# Nanobody variants against Schistosomatidae dynein light chain

Target, dynein light chain from Schistosomatidae: MTSSDNKLVAVVKYVDMPEEMQNDAVELCYQGMEKFGEECKIATYLKKEFDNRYGKHWHCVVGKSFGSYISHEENKFIFFHLNDYYVILYKAG

Starting nanobody binder, numbered sequentially along the chain: QVQLVESGGGLVQAGGSLRLSCAASGFTYSNNNMGWYRQAPGKQRELVAAIAFSTYTNYGDSVKGRFTISRGNAKNTVYLQMNSLSVEDTAVYYCARLRVTFFDIEDESSYDYWGQGTQVTVSS

Predicted structure:
């Protein structure tokens, strides 16, 4: 069964980030999924776009299953999933 | 102050077409992620079409190929072009706004603002 072909589900697991930036992160994730499909390329796309929009030193992890423990700048962290892709995007450094 | 206003409903012959419009106002943050729902008498409200982000569209199985959701030139305006209408399409059509995050686009509870609805009646 390929029921996920038209599925669009977003769940924010933890967030310290203004709503407009949250929307950008989820939308850019969708764009990356459409353009590339590969986790590493999706992560690169999000990181570079956030660097351009919100200043340097963003970091992004994209995968299906992982653990993490991360220090980040205030108001600069989101952990969410879009469909089966789990994403951490944050600024540090 | 937040409003979604549907227009374009009415009476149409089977095989005909209608175009519904939804205009959103009163929001402090622009969000173009929208859906059309419909409710026929005695039935549960069902998703007809949804549009999100730059390229996502989705349609209910019964309208796929006949209906097209699109955005207008103005922010927070969406359209539903309905072609090849049949009596089964008779319903009140609602425009609804998807939450920015925490959503399943097919889940009615993911839509946080709703219009009052516009009646579409298809005669045989």
């Amino acid at each position: 069964m390929t029921s996920s072909d038209n599925k669009l589900v977003a769940v924010v697991k933890y967030v310290d980030m203004p709503e407009e930036m949250q929307n950008d992160a989820v939308e850019l994730c969708y764009q990356g999924m459409e353009k590339f499909g590969e986790e590493c390329k999706i992560a690169t796309y999000l990181k570079k776009e956030f660097d351009n929009r919100y200043g340097k030193h963003w970091h992004c992890v994209v995968g299906k299953s992982f653990g993490s423990y991360i220090s980040h700048e205030e108001n600069k962290f989101i952990f969410f999933h879009l469909n089966d892709y789990y994403v951490i995007l944050y600024k540090a450094g | 102050q937040v409003q979604l206003v549907e227009s374009g409903g009415g009476l149409v012959q089977a095989g005909g077409s209608l175009r519904l419009s939804c205009a959103a106002s009163g929001f402090t943050y622009s969000n173009n992620n929208m859906g059309w729902y419909r409710q026929a008498p005695g039935k549960q409200r069902e998703l007809v079409a949804a549009i999100a982000f730059s390229t996502y569209t989705n349609y209910g199985d019964s309208v796929k190929g006949r209906f097209t959701i699109s955005r207008g030139n103005a922010k927070n305006t969406v359209y539903l072009q309905m072609n090849s209408l049949s009596v089964e399409d008779t319903a009140v059509y609602y425009c609804a706004r998807l939450r920015v995050t925490f959503f399943d686009i097919e889940d009615e509870s993911s839509y946080d603002y709703w219009g009052q609805g516009t009646q579409v009646t298809v005669s045989s």

All structures and binding outcomes here are computational estimates, and none has been measured.

## 1. Candidate F53→R, T55→L

In the starting design, the first reference, CDR2 residue F53 rests against target L8, V26, E27 and Y30, while binder T55 grazes target Y30 and E34. The predicted binding outlook is strongly negative. No reliable pose emerges, possibly because arginine suits the largely nonpolar patch poorly.

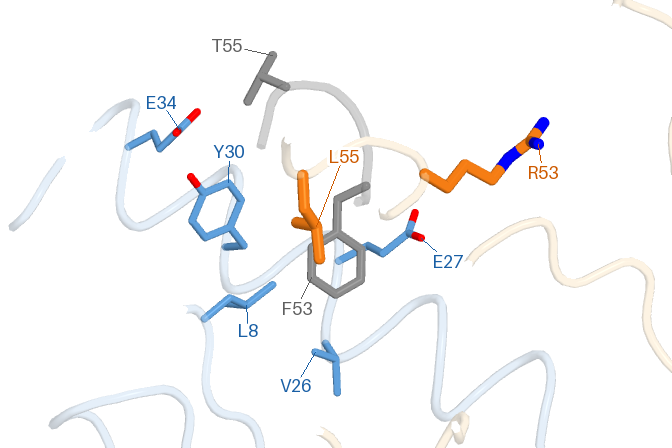
F53→R and T55→L near target L8, V26, E27, Y30 and E34, with old side chains gray, new ones orange and target residues blue. Throughout, dashed lines are the polar contacts of just the one model drawn; only those that persist from model to model count as bonds in the text.

## 2. Candidate T55→R, F103→Y

Binder T55 skims the target helix, while F103 in CDR3 contacts target L8 and A10, hydrogen-bonding backbone to backbone with A10. With these mutations installed, the binder is predicted to be far inferior. Its placement is uncertain, so contacts offer no explanation.

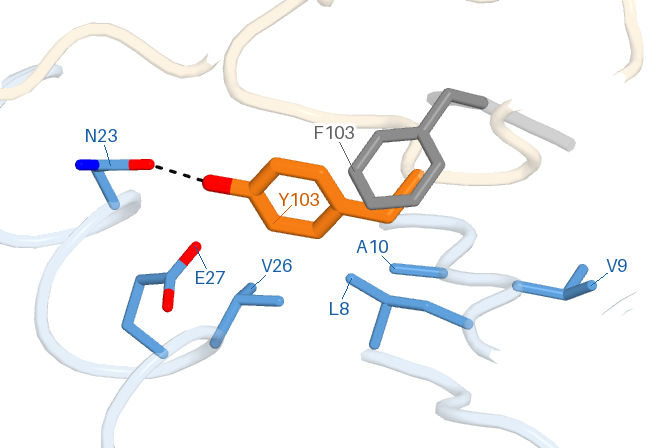
F103→Y near target L8, A10 and V26.

## 3. Candidate Y56→P, D104→Y

Binder Y56 lies against target N6, L8 and Y30 and hydrogen-bonds to the N6 backbone; binder D104 touches target V9. The pair amounts to a large predicted downgrade. The complex cannot be modelled confidently, but proline removes an aromatic contact surface and may distort CDR2.

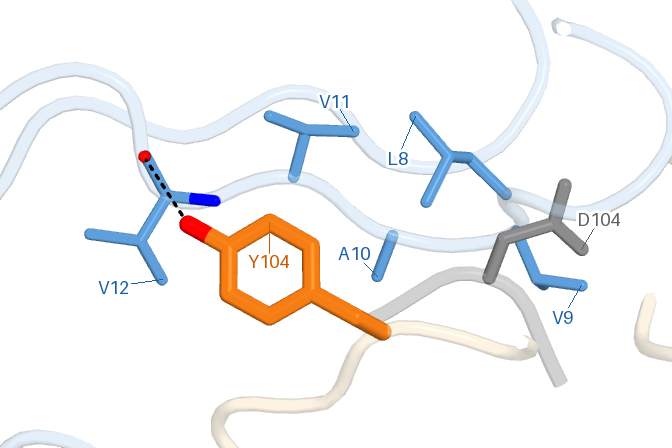
D104→Y near target L8 through V12.

## 4. Candidate T101→S, F103→L

Binder T101 touches target strand residue V12, and binder F103 covers target L8 and A10. This candidate is computed to outperform the reference and replaces it. Binder S101 adds a backbone hydrogen bond with target V12, and L103 keeps the one with target A10, although binder I105 releases target L8. Smaller side chains may let CDR3 pair better with the strand.

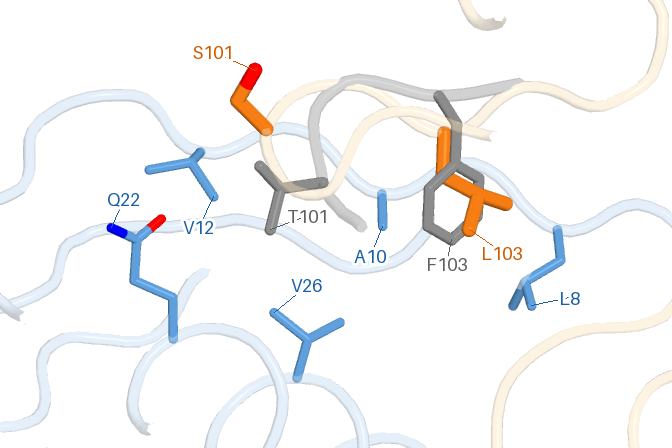
T101→S and F103→L near target L8, A10 and V12.

## 5. Candidate N58→Y, F102→Y, I105→V

Binder N58 hydrogen-bonds to the target N6 backbone, F102 meets target V11, and I105 brushes target L8. Predicted affinity increases, making this the reference. Binder Y58 lies against target N6 and K7, Y102 retains target V11, and V105 makes no lasting contact. Binder Y56 trades packing against target N6 for K7 and bonds to the target L8 backbone, while binder E106 also packs against K7. Fuller engagement of this target loop may explain the gain.

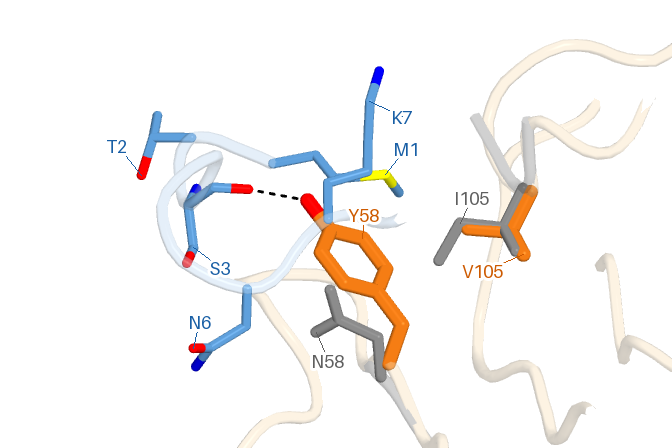
N58→Y and I105→V near target N6 and K7.

## 6. Candidate F53→R, S54→G

Binder F53 spans target L8 and the helix, where binder S54 hydrogen-bonds to target E27. Should the binder carry both mutations, its affinity is expected to fall sharply. No dependable pose results; losing the ring and loosening CDR2 with glycine could both contribute.

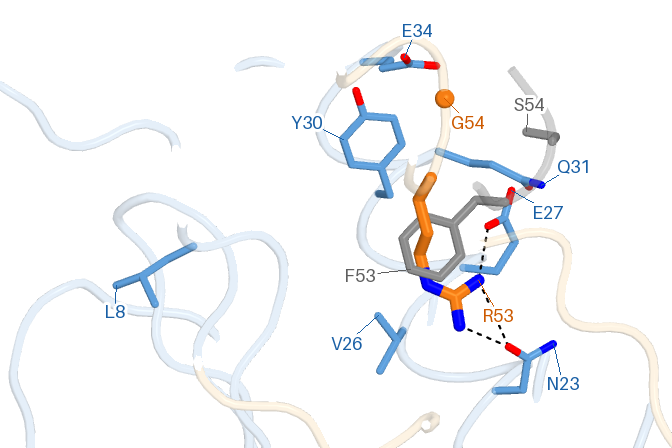
F53→R and S54→G near target L8, V26, E27 and Y30.

## 7. Candidate Y56→F, Y58→K

Binder Y56 hydrogen-bonds to the target backbone at N6 and L8, and binder Y58 contacts target N6 and K7. The predicted outlook is positive, and this becomes the reference. Binder F56 nestles against target N6, K7, L8 and Y30, while K58 bonds to the target N6 backbone. Binder D104 and E106 lose their salt bridges to target K7, suggesting that these, like the hydroxyl at position 56, are dispensable.

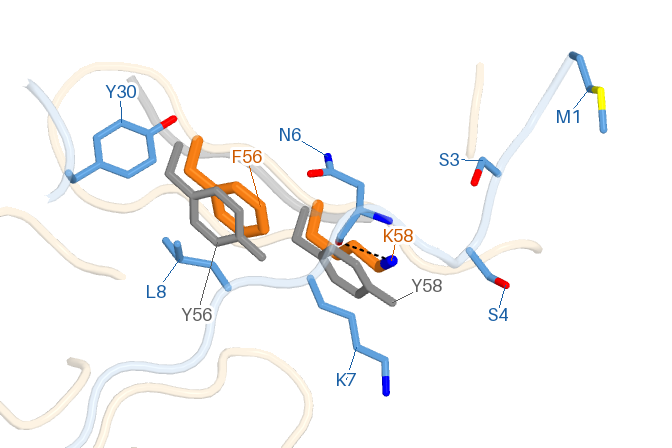
Y56→F and Y58→K near target N6, K7, L8 and Y30.

## 8. Candidate Y29→K, T55→F, L103→Y

Y29 in CDR1 hydrogen-bonds to target E19 and touches target E20. Binder T55 bonds to target Y30, and L103 pairs with target A10. With these mutations, the modelled binder is far inferior. Binder K29 only grazes target E20, F55 contacts target Y30 and Q31 without the hydrogen bond, and Y103 keeps its pairing. Binder F53 also loses target Y30, and V100 loses target N23, suggesting a poorer fit along the helix.

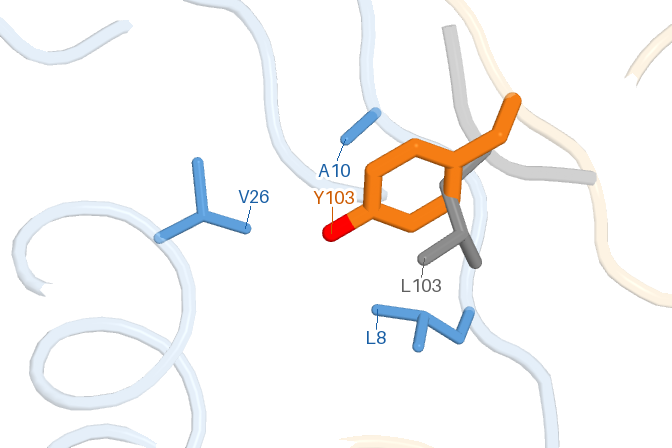
L103→Y near target L8, A10 and V26.

## 9. Candidate F56→Y, K58→D, S101→V

Binder F56 sits between the target loop and target Y30, while K58 and S101 bond to the target backbone at N6 and V12, respectively. The set is a predicted downgrade. Binder Y56 regains its hydrogen bonds, V101 preserves strand pairing, and D104 recovers its salt bridge to target K7. Binder D58 disengages, plausibly because a carboxylate cannot donate a hydrogen bond to a backbone carbonyl.

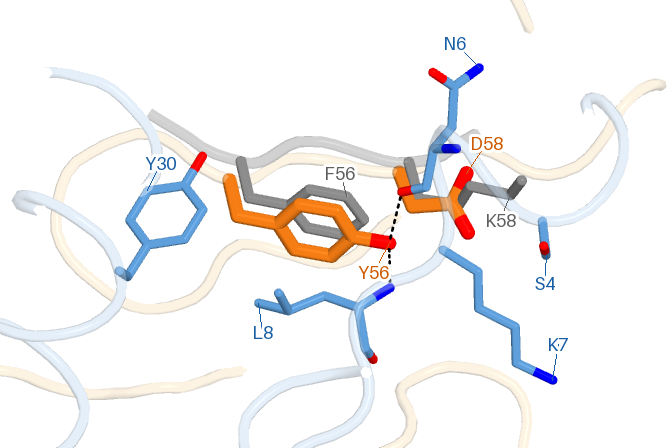
F56→Y and K58→D near target N6, K7, L8 and Y30.

## 10. Candidate S30→D, S110→G

Binder S30 lightly touches target N23, and S110 in CDR3 has no persistent target contact. The candidate is computed to underperform the reference by a wide margin. Neither new residue engages the target, and binder L103 gains contact with target L8, so the contacts leave the loss unexplained.

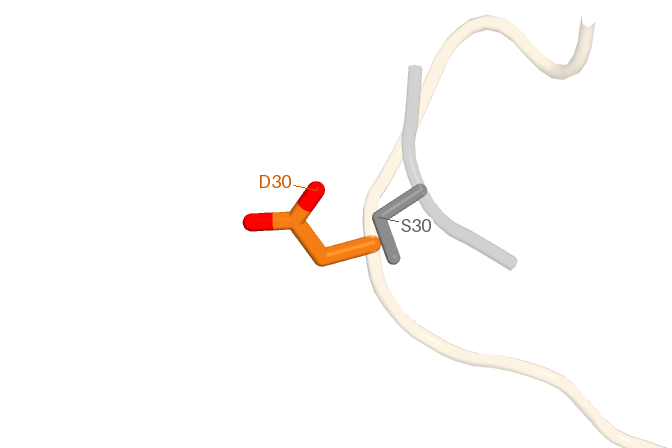
S30→D, with no target residue close enough to draw.

## 11. Candidate A52→V, L103→F

Binder A52 makes no stable target contact, while L103 pairs with target A10. Predicted affinity decreases greatly. Yet binder V52 reaches target L8, F103 covers target L8, V9 and A10, and hydrogen bonds form elsewhere, with only binder V100 losing target Q22. These contacts do not account for the drop.

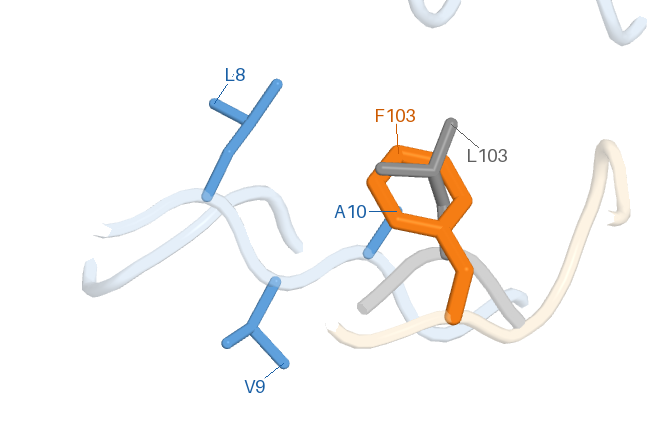
L103→F near target L8, V9 and A10.

## 12. Candidate F56→Y, S101→G

Binder F56 contacts target N6, K7, L8 and Y30, and S101 pairs with target V12. Should the binder carry these mutations, its modelled affinity falls steeply. Binder Y56 bonds to target N6 but packs only against target L8, and G101 loses the strand pairing, perhaps through added flexibility. Binder F53 and T55 also lose target L8 and Y30, respectively.

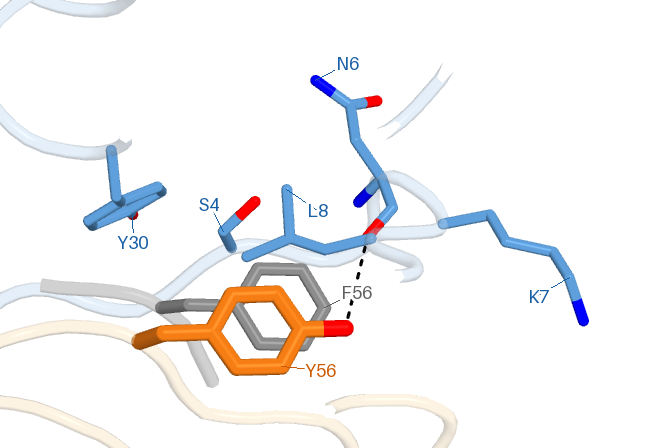
F56→Y near target N6, K7, L8 and Y30.

## 13. Candidate K58→D, L103→R

Binder K58 and L103 hydrogen-bond to the target backbone at N6 and A10, respectively. The computed outlook is strongly negative. Binder D58 still bonds to target N6, but R103 shifts onto target V9 and V11. The backbone-to-backbone bonds with target A10 and V12 both disappear, suggesting that CDR3 slips out of alignment.

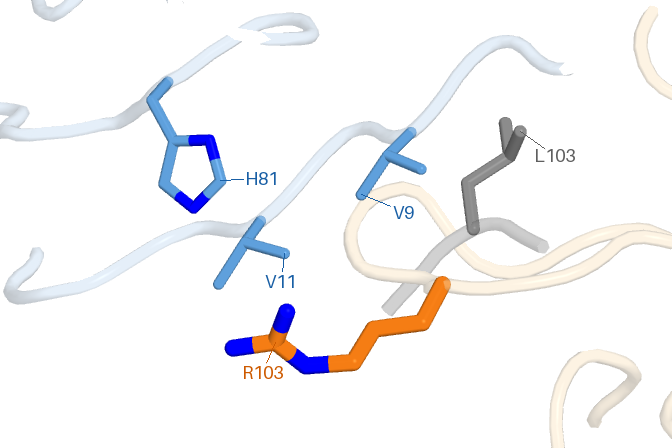
L103→R near target V9, V11 and H81, with the old binder laid onto the new pose.

## 14. Candidate Y29→D, S54→R

Binder Y29 contacts target E19 and E20, and the binder S54 backbone bonds to target E27. With both mutations installed, a much poorer binder is predicted. Binder D29 sits near the like charge of target E19, while R54 merely skims target E27 and Q31. Repulsion and lost hydrogen bonds, including binder T55's to target Y30, are plausible causes.

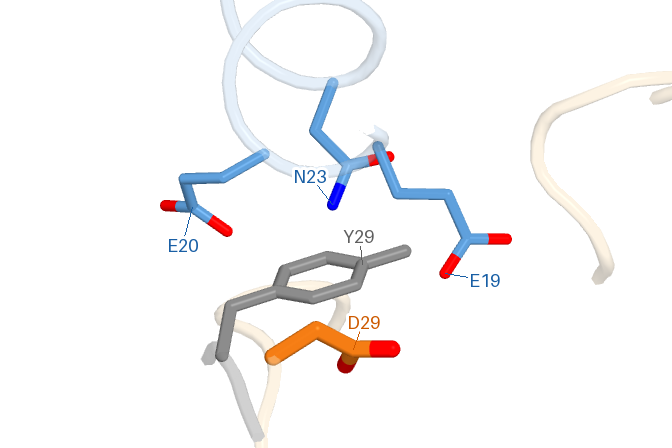
Y29→D near target E19, E20 and N23.

## 15. Candidate T55→K, S101→R, Y102→W

Binder T55 bonds to target Y30, S101 pairs with target V12, and Y102 leans on target V11. Together the mutations are a severe predicted downgrade. No trustworthy pose is obtained; the three larger side chains may crowd the interface.

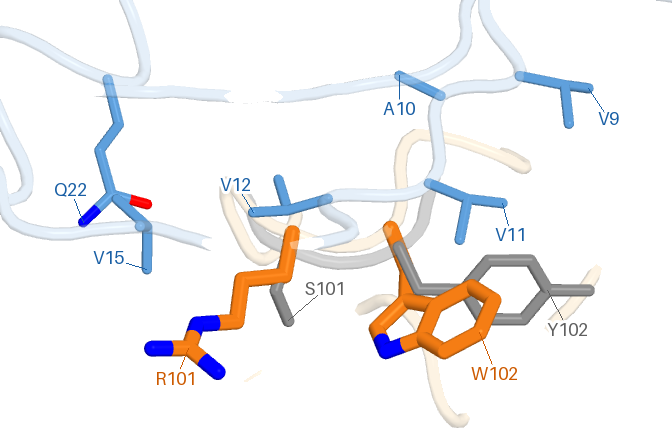
S101→R and Y102→W near target V9 through V12 and Q22.

## 16. Candidate F53→K, V100→H

Binder F53 covers target L8, V26, E27 and Y30, while V100 contacts target Q22 and N23. This candidate is predicted to fall far short of the reference. Its pose is unresolved, as with arginine at position 53, consistent with that site disfavoring a positively charged side chain.

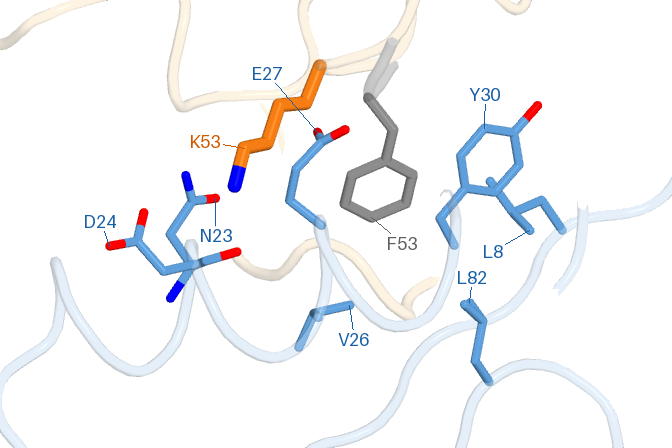
F53→K near target L8, V26, E27 and Y30, with the variant laid onto the earlier design's pose.

## Final design and target preferences

Candidate 7 ranks highest, with a confidently modelled interface and far better predicted binding than the start. It carries Y56→F, N58→K, T101→S, F102→Y, F103→L and I105→V.

Final sequence: QVQLVESGGGLVQAGGSLRLSCAASGFTYSNNNMGWYRQAPGKQRELVAAIAFSTFTKYGDSVKGRFTISRGNAKNTVYLQMNSLSVEDTAVYYCARLRVSYLDVEDESSYDYWGQGTQVTVSS

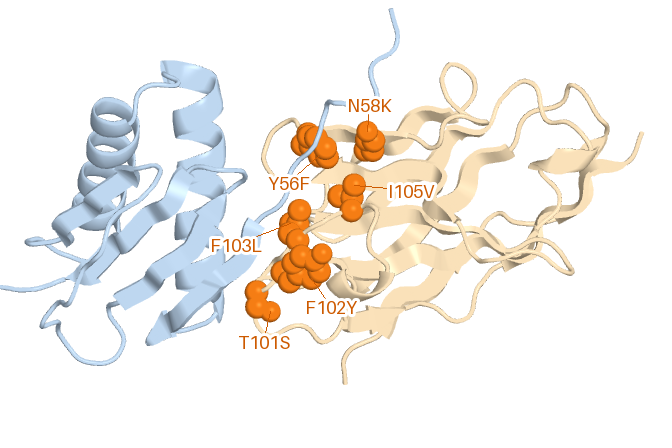
The final complex, with the target pale blue, the binder pale orange and side chains that differ from the start as orange spheres.

Every candidate combines mutations, so preferences at single positions are inferences. In CDR2, the predictions favor phenylalanines at 53 and 56 around target L8 and Y30. They also favor small polar residues at 54 and 55 facing target E27 and Y30, and lysine at 58 donating a hydrogen bond to the target N6 backbone. In CDR1, they favor tyrosine at 29 against target E19 and E20.

In CDR3, the predictions favor backbone pairing with target V12 and A10, through a small serine at 101 and an aliphatic leucine at 103. Binder V100 supports this against target Q22 and N23, Y102 against target V11, and D104 against target V9.

The predictions disfavor positive charge at binder position 53, acidic residues at 29 or 58, bulky residues at 54 or 55, proline at 56, glycine or arginine at 101, and aromatics or arginine at 103. Extra contacts or salt bridges alone do not ensure better predicted binding.